# Sequence changes in a minibinder against cyclic diguanosine monophosphate-binding protein

The target is a cyclic diguanosine monophosphate-binding protein from Gammaproteobacteria.

Target sequence: MSEHRHFTRIEFDADTRISQGEDVWSVELIDISLNGVLFKQPENWLINPGKALFVNIHLSDQNIIKMECQLVHTTEEEVGCQCKHIDLDSITLLKRLVELNVGSEEMLERELSALIQ

Starting binder sequence: SVRKRFENLKEEVVAEGASAEEIMDRFLQAYRDFIEENNPSPETRRRARSLLIFIFEEALREAQ

Here is the predicted structure of the unmutated complex.
Amino acid sequence: MSEHRHFTRIEFDADTRISQGEDVWSVELIDISLNGVLFKQPENWLINPGKALFVNIHLSDQNIIKMECQLVHTTEEEVGCQCKHIDLDSITLLKRLVELNVGSEEMLERELSALIQ
Amino acid sequence: SVRKRFENLKEEVVAEGASAEEIMDRFLQAYRDFIEENNPSPETRRRARSLLIFIFEEALREAQ
């Protein structure tokens, strides 16, 4: 088996920030969908589970997904939040992100070519 | 980071005034280079493709 490489966790671009009040955590995003976000539990994770969490996900310099979420579950490794409110710009970005994740590596060139048309 | 890799490429191709086809070729090459250098997981590859496409669109828009 030639694929004995360590699974490298992505920094799905380190600019995912969770805030509650004045507290802010930079987190490793695991998954995002129209319903919410899953991220790795950061150090010093002390939150009020009954209050909203605000999620800012920087896809690029110009594209930031912003969500208001409610905590759903926490394990020692992961935190799951349900999206309660998302603005129009953010839902447009998220819908496009979801659409693009359906594609495969074989289709990447086709997808980019379509964007040129 | 993978996002920064594609953001830097965007700035380069915009500054150069590259054609849409050249931008596509360079983004495809950057993706292949990222895969070869890091041998990332399937989930990481999927996320990289998604980021690439968003930043590619920005590059097309900004290079006009």
């Amino acid at each position: 088996m030639s694929e004995h490489r360590h699974f490298t966790r992505i920094e799905f671009d380190a600019d995912t920030r969770i805030s509650q009040g004045e507290d802010v955590w930079s987190v490793e995003l695991i998954d995002i969908s129209l319903n919410g976000v899953l991220f790795k539990q950061p150090e010093n994770w002390l939150i009020n589970p009954g209050k909203a969490l605000f999620v800012n996900i920087h896809l690029s310099d110009q594209n930031i997904i912003k969500m208001e979420c409610q905590l759903v579950h926490t394990t020692e490794e992961e935190v799951g939040c349900q999206c309660k409110h998302i603005d129009l710009d953010s839902i447009t970005l998220l819908k496009r992100l979801v659409e693009l994740n359906v594609g495969s590596e074989e289709m990447l060139e086709r997808e980019l070519s379509a964007l040129i048309q | 980071s993978v996002r920064k890799r594609f953001e830097n490429l965007k700035e380069e191709v915009v500054a150069e005034g590259a054609s849409a086809e050249e931008i596509m070729d360079r983004f495809l090459q950057a993706y292949r280079d990222f895969i070869e250098e890091n041998n990332p997981s399937p989930e990481t590859r999927r996320r990289a493709r998604s980021l690439l496409i968003f930043i590619f669109e920005e590059a097309l828009r900004e290079a006009q």

All structures, and the effect of every change, come from computational prediction rather than measurement.

## 1. T44M/R46K

T44M/R46K, in binder helix 3, leaves predicted affinity about the same. Neither the starting design nor the variant can be placed reliably on the target, so there are no contacts to compare. The starting design remains the template, the best sequence so far.

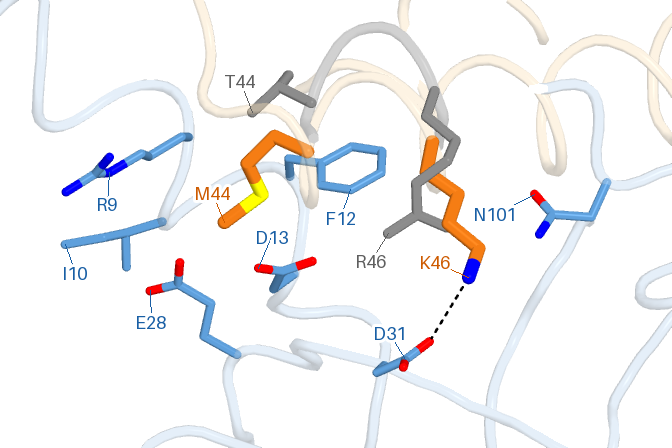
T44M/R46K near target F12, D13 and D31, with old side chains in gray, new ones in orange and target residues in blue. Each close-up shows one of several predicted models, with close polar atoms joined by dashes; the text goes by what most predictions agree on, which may be fewer bonds.

## 2. A20E/F54H

The calculation is indifferent to A20E/F54H. An acid in helix 2 and a more polar ring in helix 3 leave the binding mode unresolved, and neither is kept.

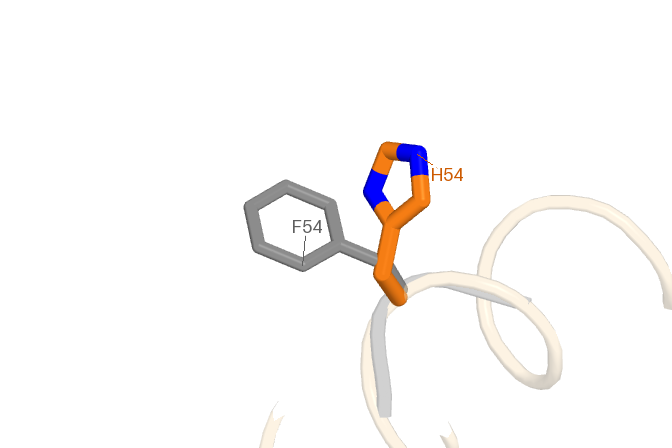
F54H, with the old binder superimposed on the new pose and no target residue close enough to draw.

## 3. M24G/L52M

With M24G/L52M, predicted affinity is essentially unchanged. The variant removes a side chain from helix 2 and puts a more flexible one in helix 3, but its placement remains uncertain. The template stands.

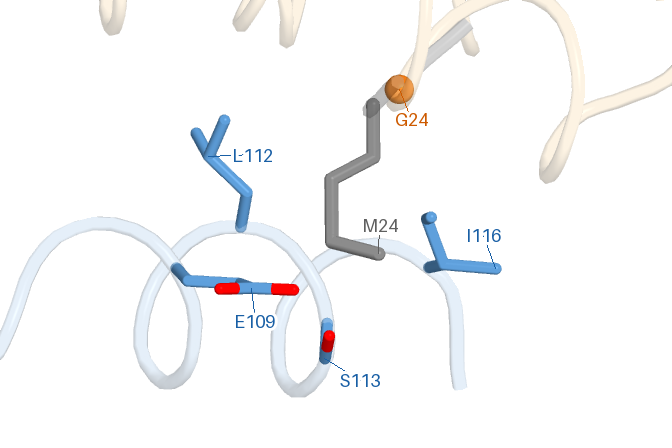
M24G beside target E109, L112, S113 and I116.

## 4. S50A

S50A, in helix 3, increases predicted affinity. The binder now adopts a defined pose, in which A50 grazes target L97 and L100. Such light contact does not by itself explain the gain. This variant becomes the template.

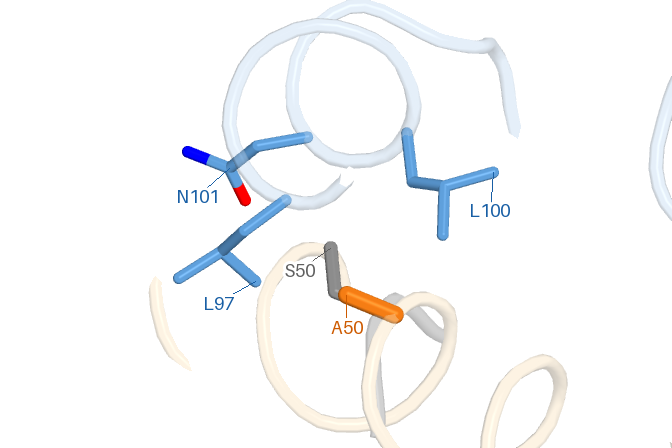
S50A beside target L97, L100 and N101.

## 5. R45T/R47K

R45T/R47K, in helix 3, is neither favored nor disfavored. Binder position 45 loses its salt bridge to target E105, while position 47 stays against target F12 but gives up hydrogen bonds to the L29 and I30 backbone. Binder Y31 and R49 also lose contacts with E105. In exchange, binder R32 pairs with E105 and R49 engages target V102, which may offset the losses. The changes are not retained.

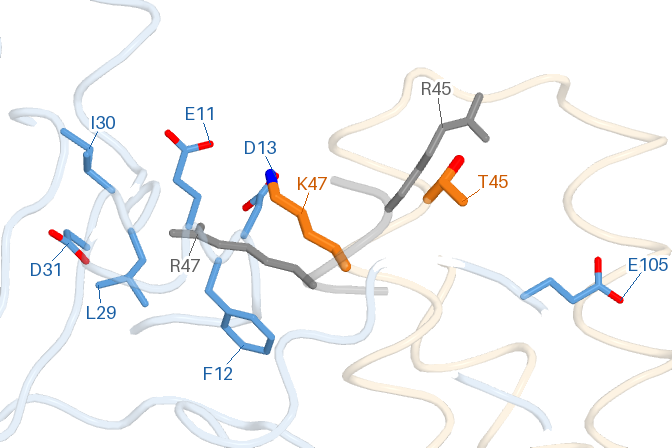
R45T/R47K with target F12, L29, I30 and E105.

## 6. I53N

Predicted affinity decreases sharply with I53N. In the template, I53 on helix 3 rests against target L100 and L108, whereas the variant has no reliable placement. An amide is probably a poor substitute for a branched, methyl-bearing side chain among these leucines. The template keeps I53.

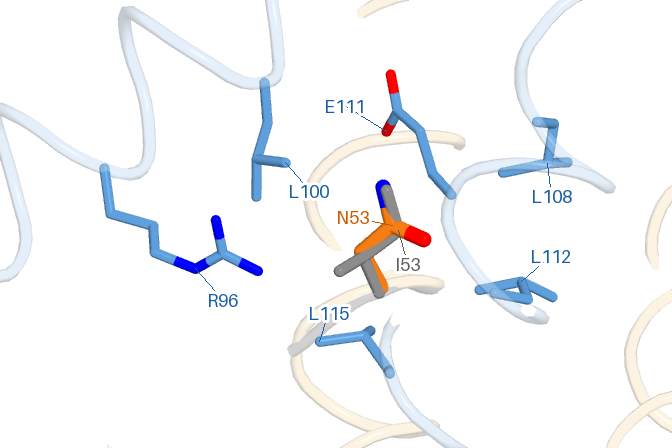
I53N superimposed on the earlier pose, near target L100, L108 and L112.

## 7. K10L

K10L, in helix 1, is strongly disfavored by the calculation. Binder K10 only brushes target loop residues D61 and Q62, yet with leucine the pose becomes uncertain. A positive charge near the acidic D61 may matter more than the slight contact suggests. K10 stays.

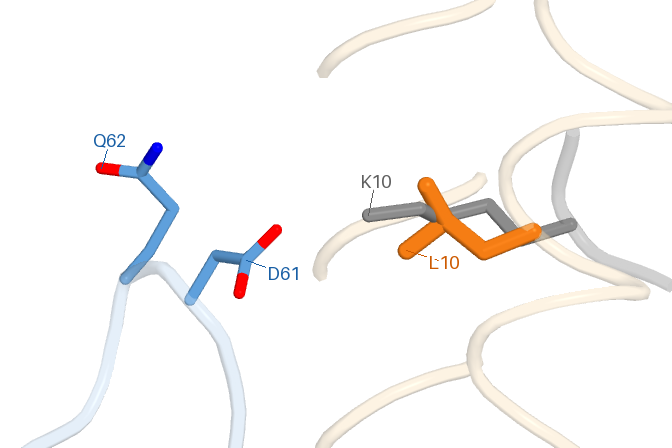
K10L beside target D61 and Q62.

## 8. L52W

L52W causes a large decrease in predicted affinity. Binder L52, in helix 3, lies against the helical target residues L108 and L112, and with tryptophan no dependable pose emerges. Both side chains are hydrophobic, so the bulk of the indole ring is the likelier problem. The change is dropped.

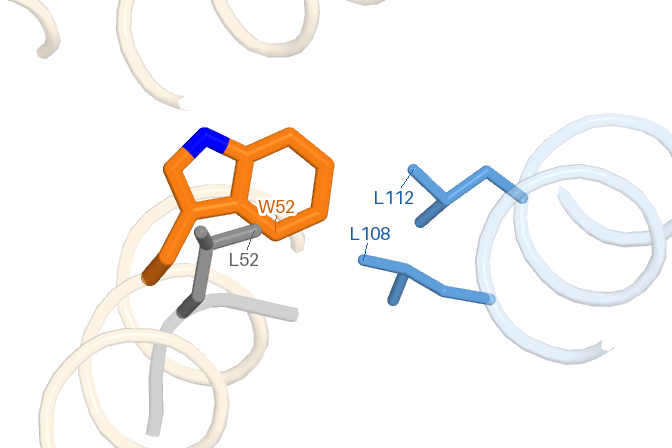
L52W beside target L108 and L112.

## 9. E58D

Predicted affinity increases greatly with E58D, in helix 3. The glutamate hydrogen-bonds to target S60 and N63 and touches Q62. Aspartate keeps the S60 and Q62 contacts and trades the N63 bond for bonds to the backbone of D61 and Q62.

Helix 1 also adjusts: binder K10 takes over from R3 in a salt bridge with target D61, and R3 bonds to the backbone of target D13 and L59. The shorter acid appears to fit this loop well enough to outweigh its proximity to the negative D61. The template is now S50A/E58D.

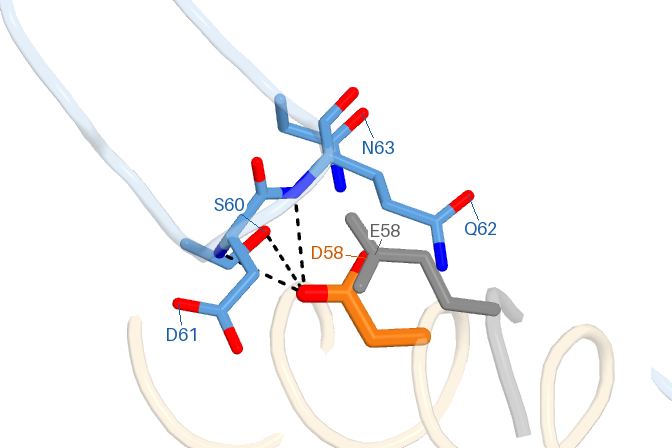
E58D with target S60, D61, Q62 and N63.

## 10. D58K/E62I

The calculation strongly disfavors D58K/E62I. Both helix 3 acids hydrogen-bond to the target loop around Q62, and without them the binder has no settled position. Lysine cannot accept hydrogen bonds as aspartate does, and an isoleucine side chain forms none, but their effects cannot be separated here. Neither is kept.

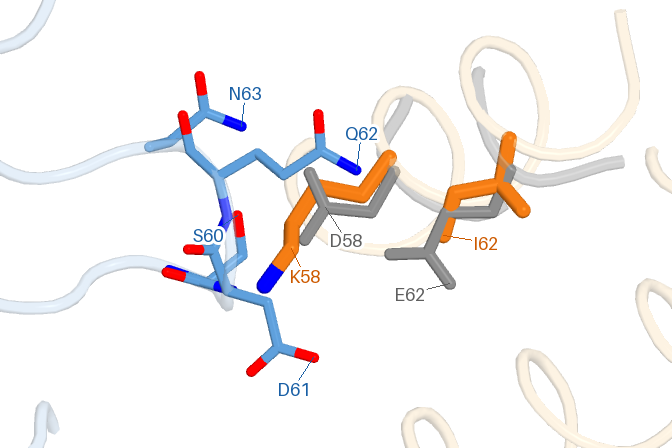
D58K/E62I superimposed on the earlier pose, beside target S60 to N63.

## 11. E62R

E62R decreases predicted affinity. Binder E62 sits near the like-charged target D61 and hydrogen-bonds to Q62. Arginine removes that repulsion, but only skims D61 and forms no salt bridge. The lost hydrogen bond plausibly costs more than is gained, even with a new contact between binder R46 and target N101. E62 stays.

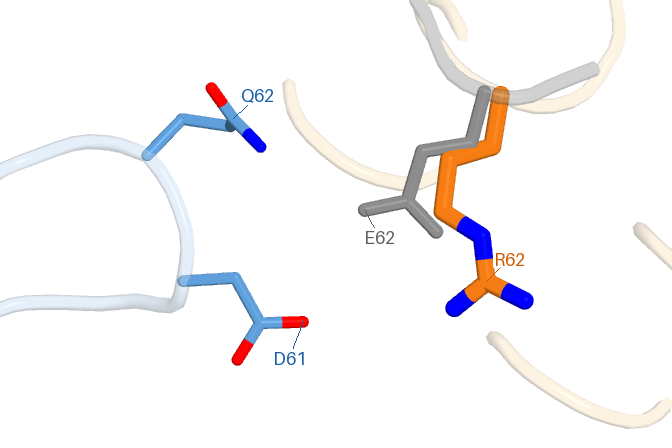
E62R beside target D61 and Q62.

## 12. K10Y

With K10Y, predicted affinity decreases steeply. The template's salt bridge to target D61 gives way to glancing tyrosine contacts with D61 and Q62. Binder E7, D58 and E62 are no longer close to D61 either, suggesting that the lysine helps hold these acidic surfaces together. The template is unchanged.

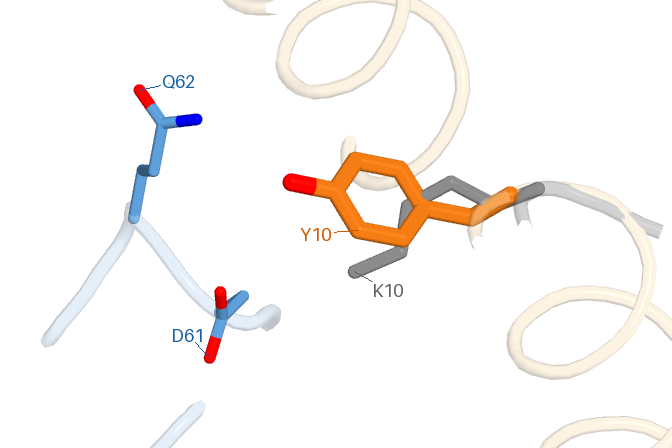
K10Y beside target D61 and Q62.

## 13. R49F

R49F, in helix 3, is disfavored by the calculation. Arginine lies along target S104, E105 and L108 and hydrogen-bonds to the backbone of G103. Phenylalanine contacts target L100, E105 and L108, and binder I53 gains contact with L112. The added nonpolar packing apparently fails to replace the backbone bond, and R49 is retained.

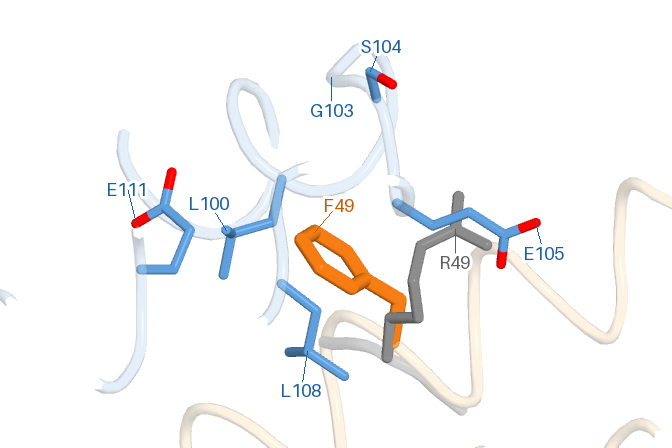
R49F with target L100, G103, E105 and L108.

## 14. A50D

A50D makes little difference to predicted affinity. Alanine touches target L100, whereas aspartate reaches F12, L97 and N101 and hydrogen-bonds to N101. Binder R46 and R49 gain bonds to the target backbone, while R49 and E57 lose some packing. Gains and losses seem to cancel, and the template keeps A50.

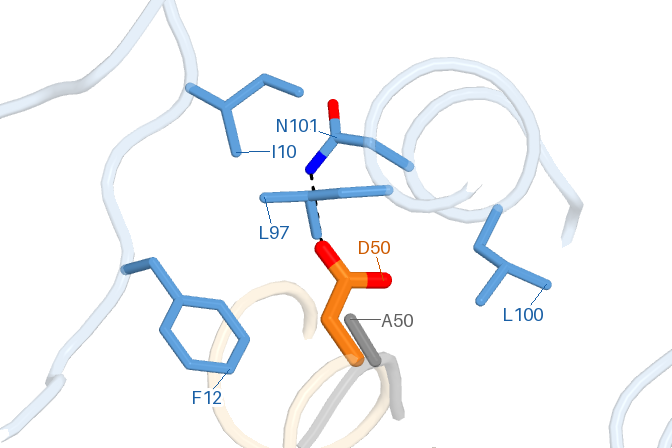
A50D with target F12, L97, L100 and N101.

## 15. D58Y

A large decrease in predicted affinity follows D58Y. Aspartate bonds to target S60 and the backbone of D61 and Q62, while the tyrosine variant cannot be positioned with confidence. A bulky ring probably cannot reproduce the close fit of a short carboxylate. D58 stays.

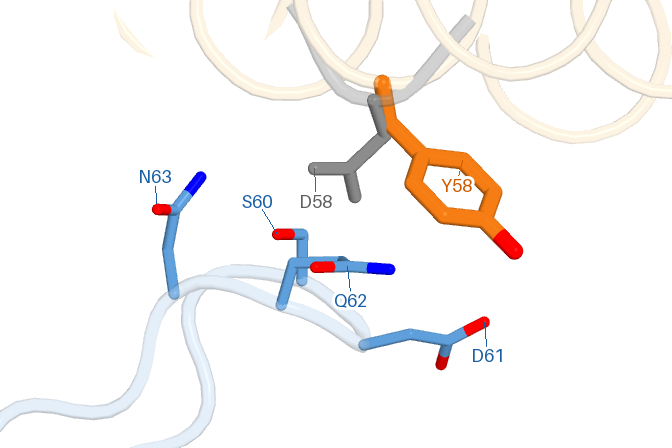
D58Y with target S60, D61, Q62 and N63.

## 16. L51I/I53T

L51I/I53T, in helix 3, increases predicted affinity. Binder position 51 remains against target F12, which A50 now also touches. Position 53 keeps its contact with target L100 and exchanges L108 and E111 for L112. Unlike asparagine, threonine preserves isoleucine's β-branching and a methyl group, which may explain why it is accommodated. Neither change is tested alone, so the gain belongs to the pair, and both enter the template.

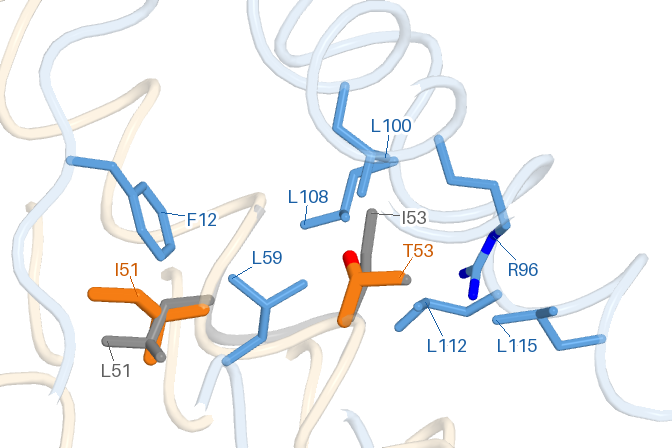
L51I/I53T with target F12, L100, L108 and L112.

## 17. M24K/A50V

Predicted affinity holds steady with M24K/A50V. In binder helix 2, lysine contacts target L112, S113 and I116 as methionine does, presumably through its aliphatic stem, and adds a hydrogen bond to S113. Valine preserves alanine's contacts with target F12 and L100. The interface changes little, and the pair is not adopted.

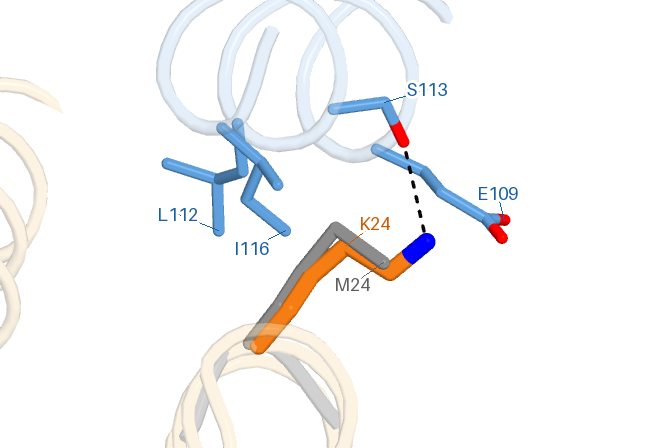
M24K beside target E109, L112, S113 and I116.

## Final design and target preferences

The best design is variant 16, which carries S50A/L51I/I53T/E58D. The calculation favors it strongly over the starting design and places it on the target with confidence.

Final binder sequence: SVRKRFENLKEEVVAEGASAEEIMDRFLQAYRDFIEENNPSPETRRRARAILTFIFEDALREAQ

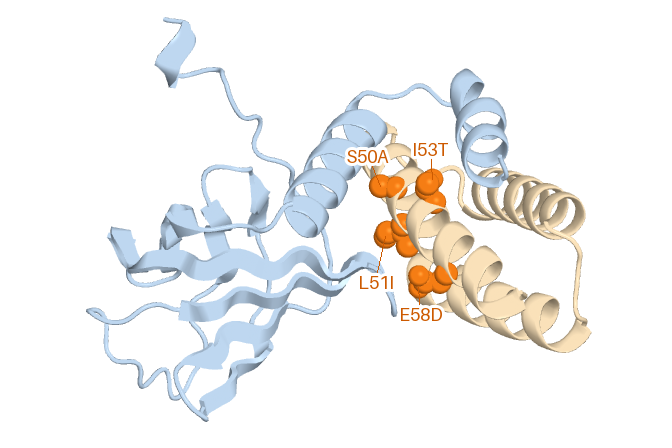
The final complex, with the target in pale blue, the binder in pale orange and side chains that differ from the start as orange spheres.

The predictions favor a binder that covers the target's hydrophobic helical surface with closely fitting side chains. Binder F54 lies among target L59, L93, L97 and L100, while binder M24, L28, L52, F56 and L60 together cover target L108, L112, L115 and I116. Most of these roles rest on modelled contacts rather than isolated changes. Leucine is much preferred to tryptophan at binder position 52, and position 53 appears to need a β-branched residue, with T53 alongside I51 the best combination tried. At position 50, alanine is favored over serine, and aspartate or valine (the latter tested with M24K) is tolerated.

At the target's S60–N63 loop, the predictions favor specific polar partners: a short acid at binder position 58 to bond with the backbone, lysine at 10 to pair with target D61, and glutamate at 62 to bond with target Q62. Elsewhere, arginine at binder position 49 supplies a bond to the target G103 backbone, whereas R45 and R47 can be replaced together at little predicted cost.

The calculation argues against aromatic rings at binder positions 10, 49, 52 and 58, leucine at 10 and asparagine at 53. It also disfavors reversing the charge at 62, where preserving a hydrogen bond appears to matter more than relieving a nearby repulsion.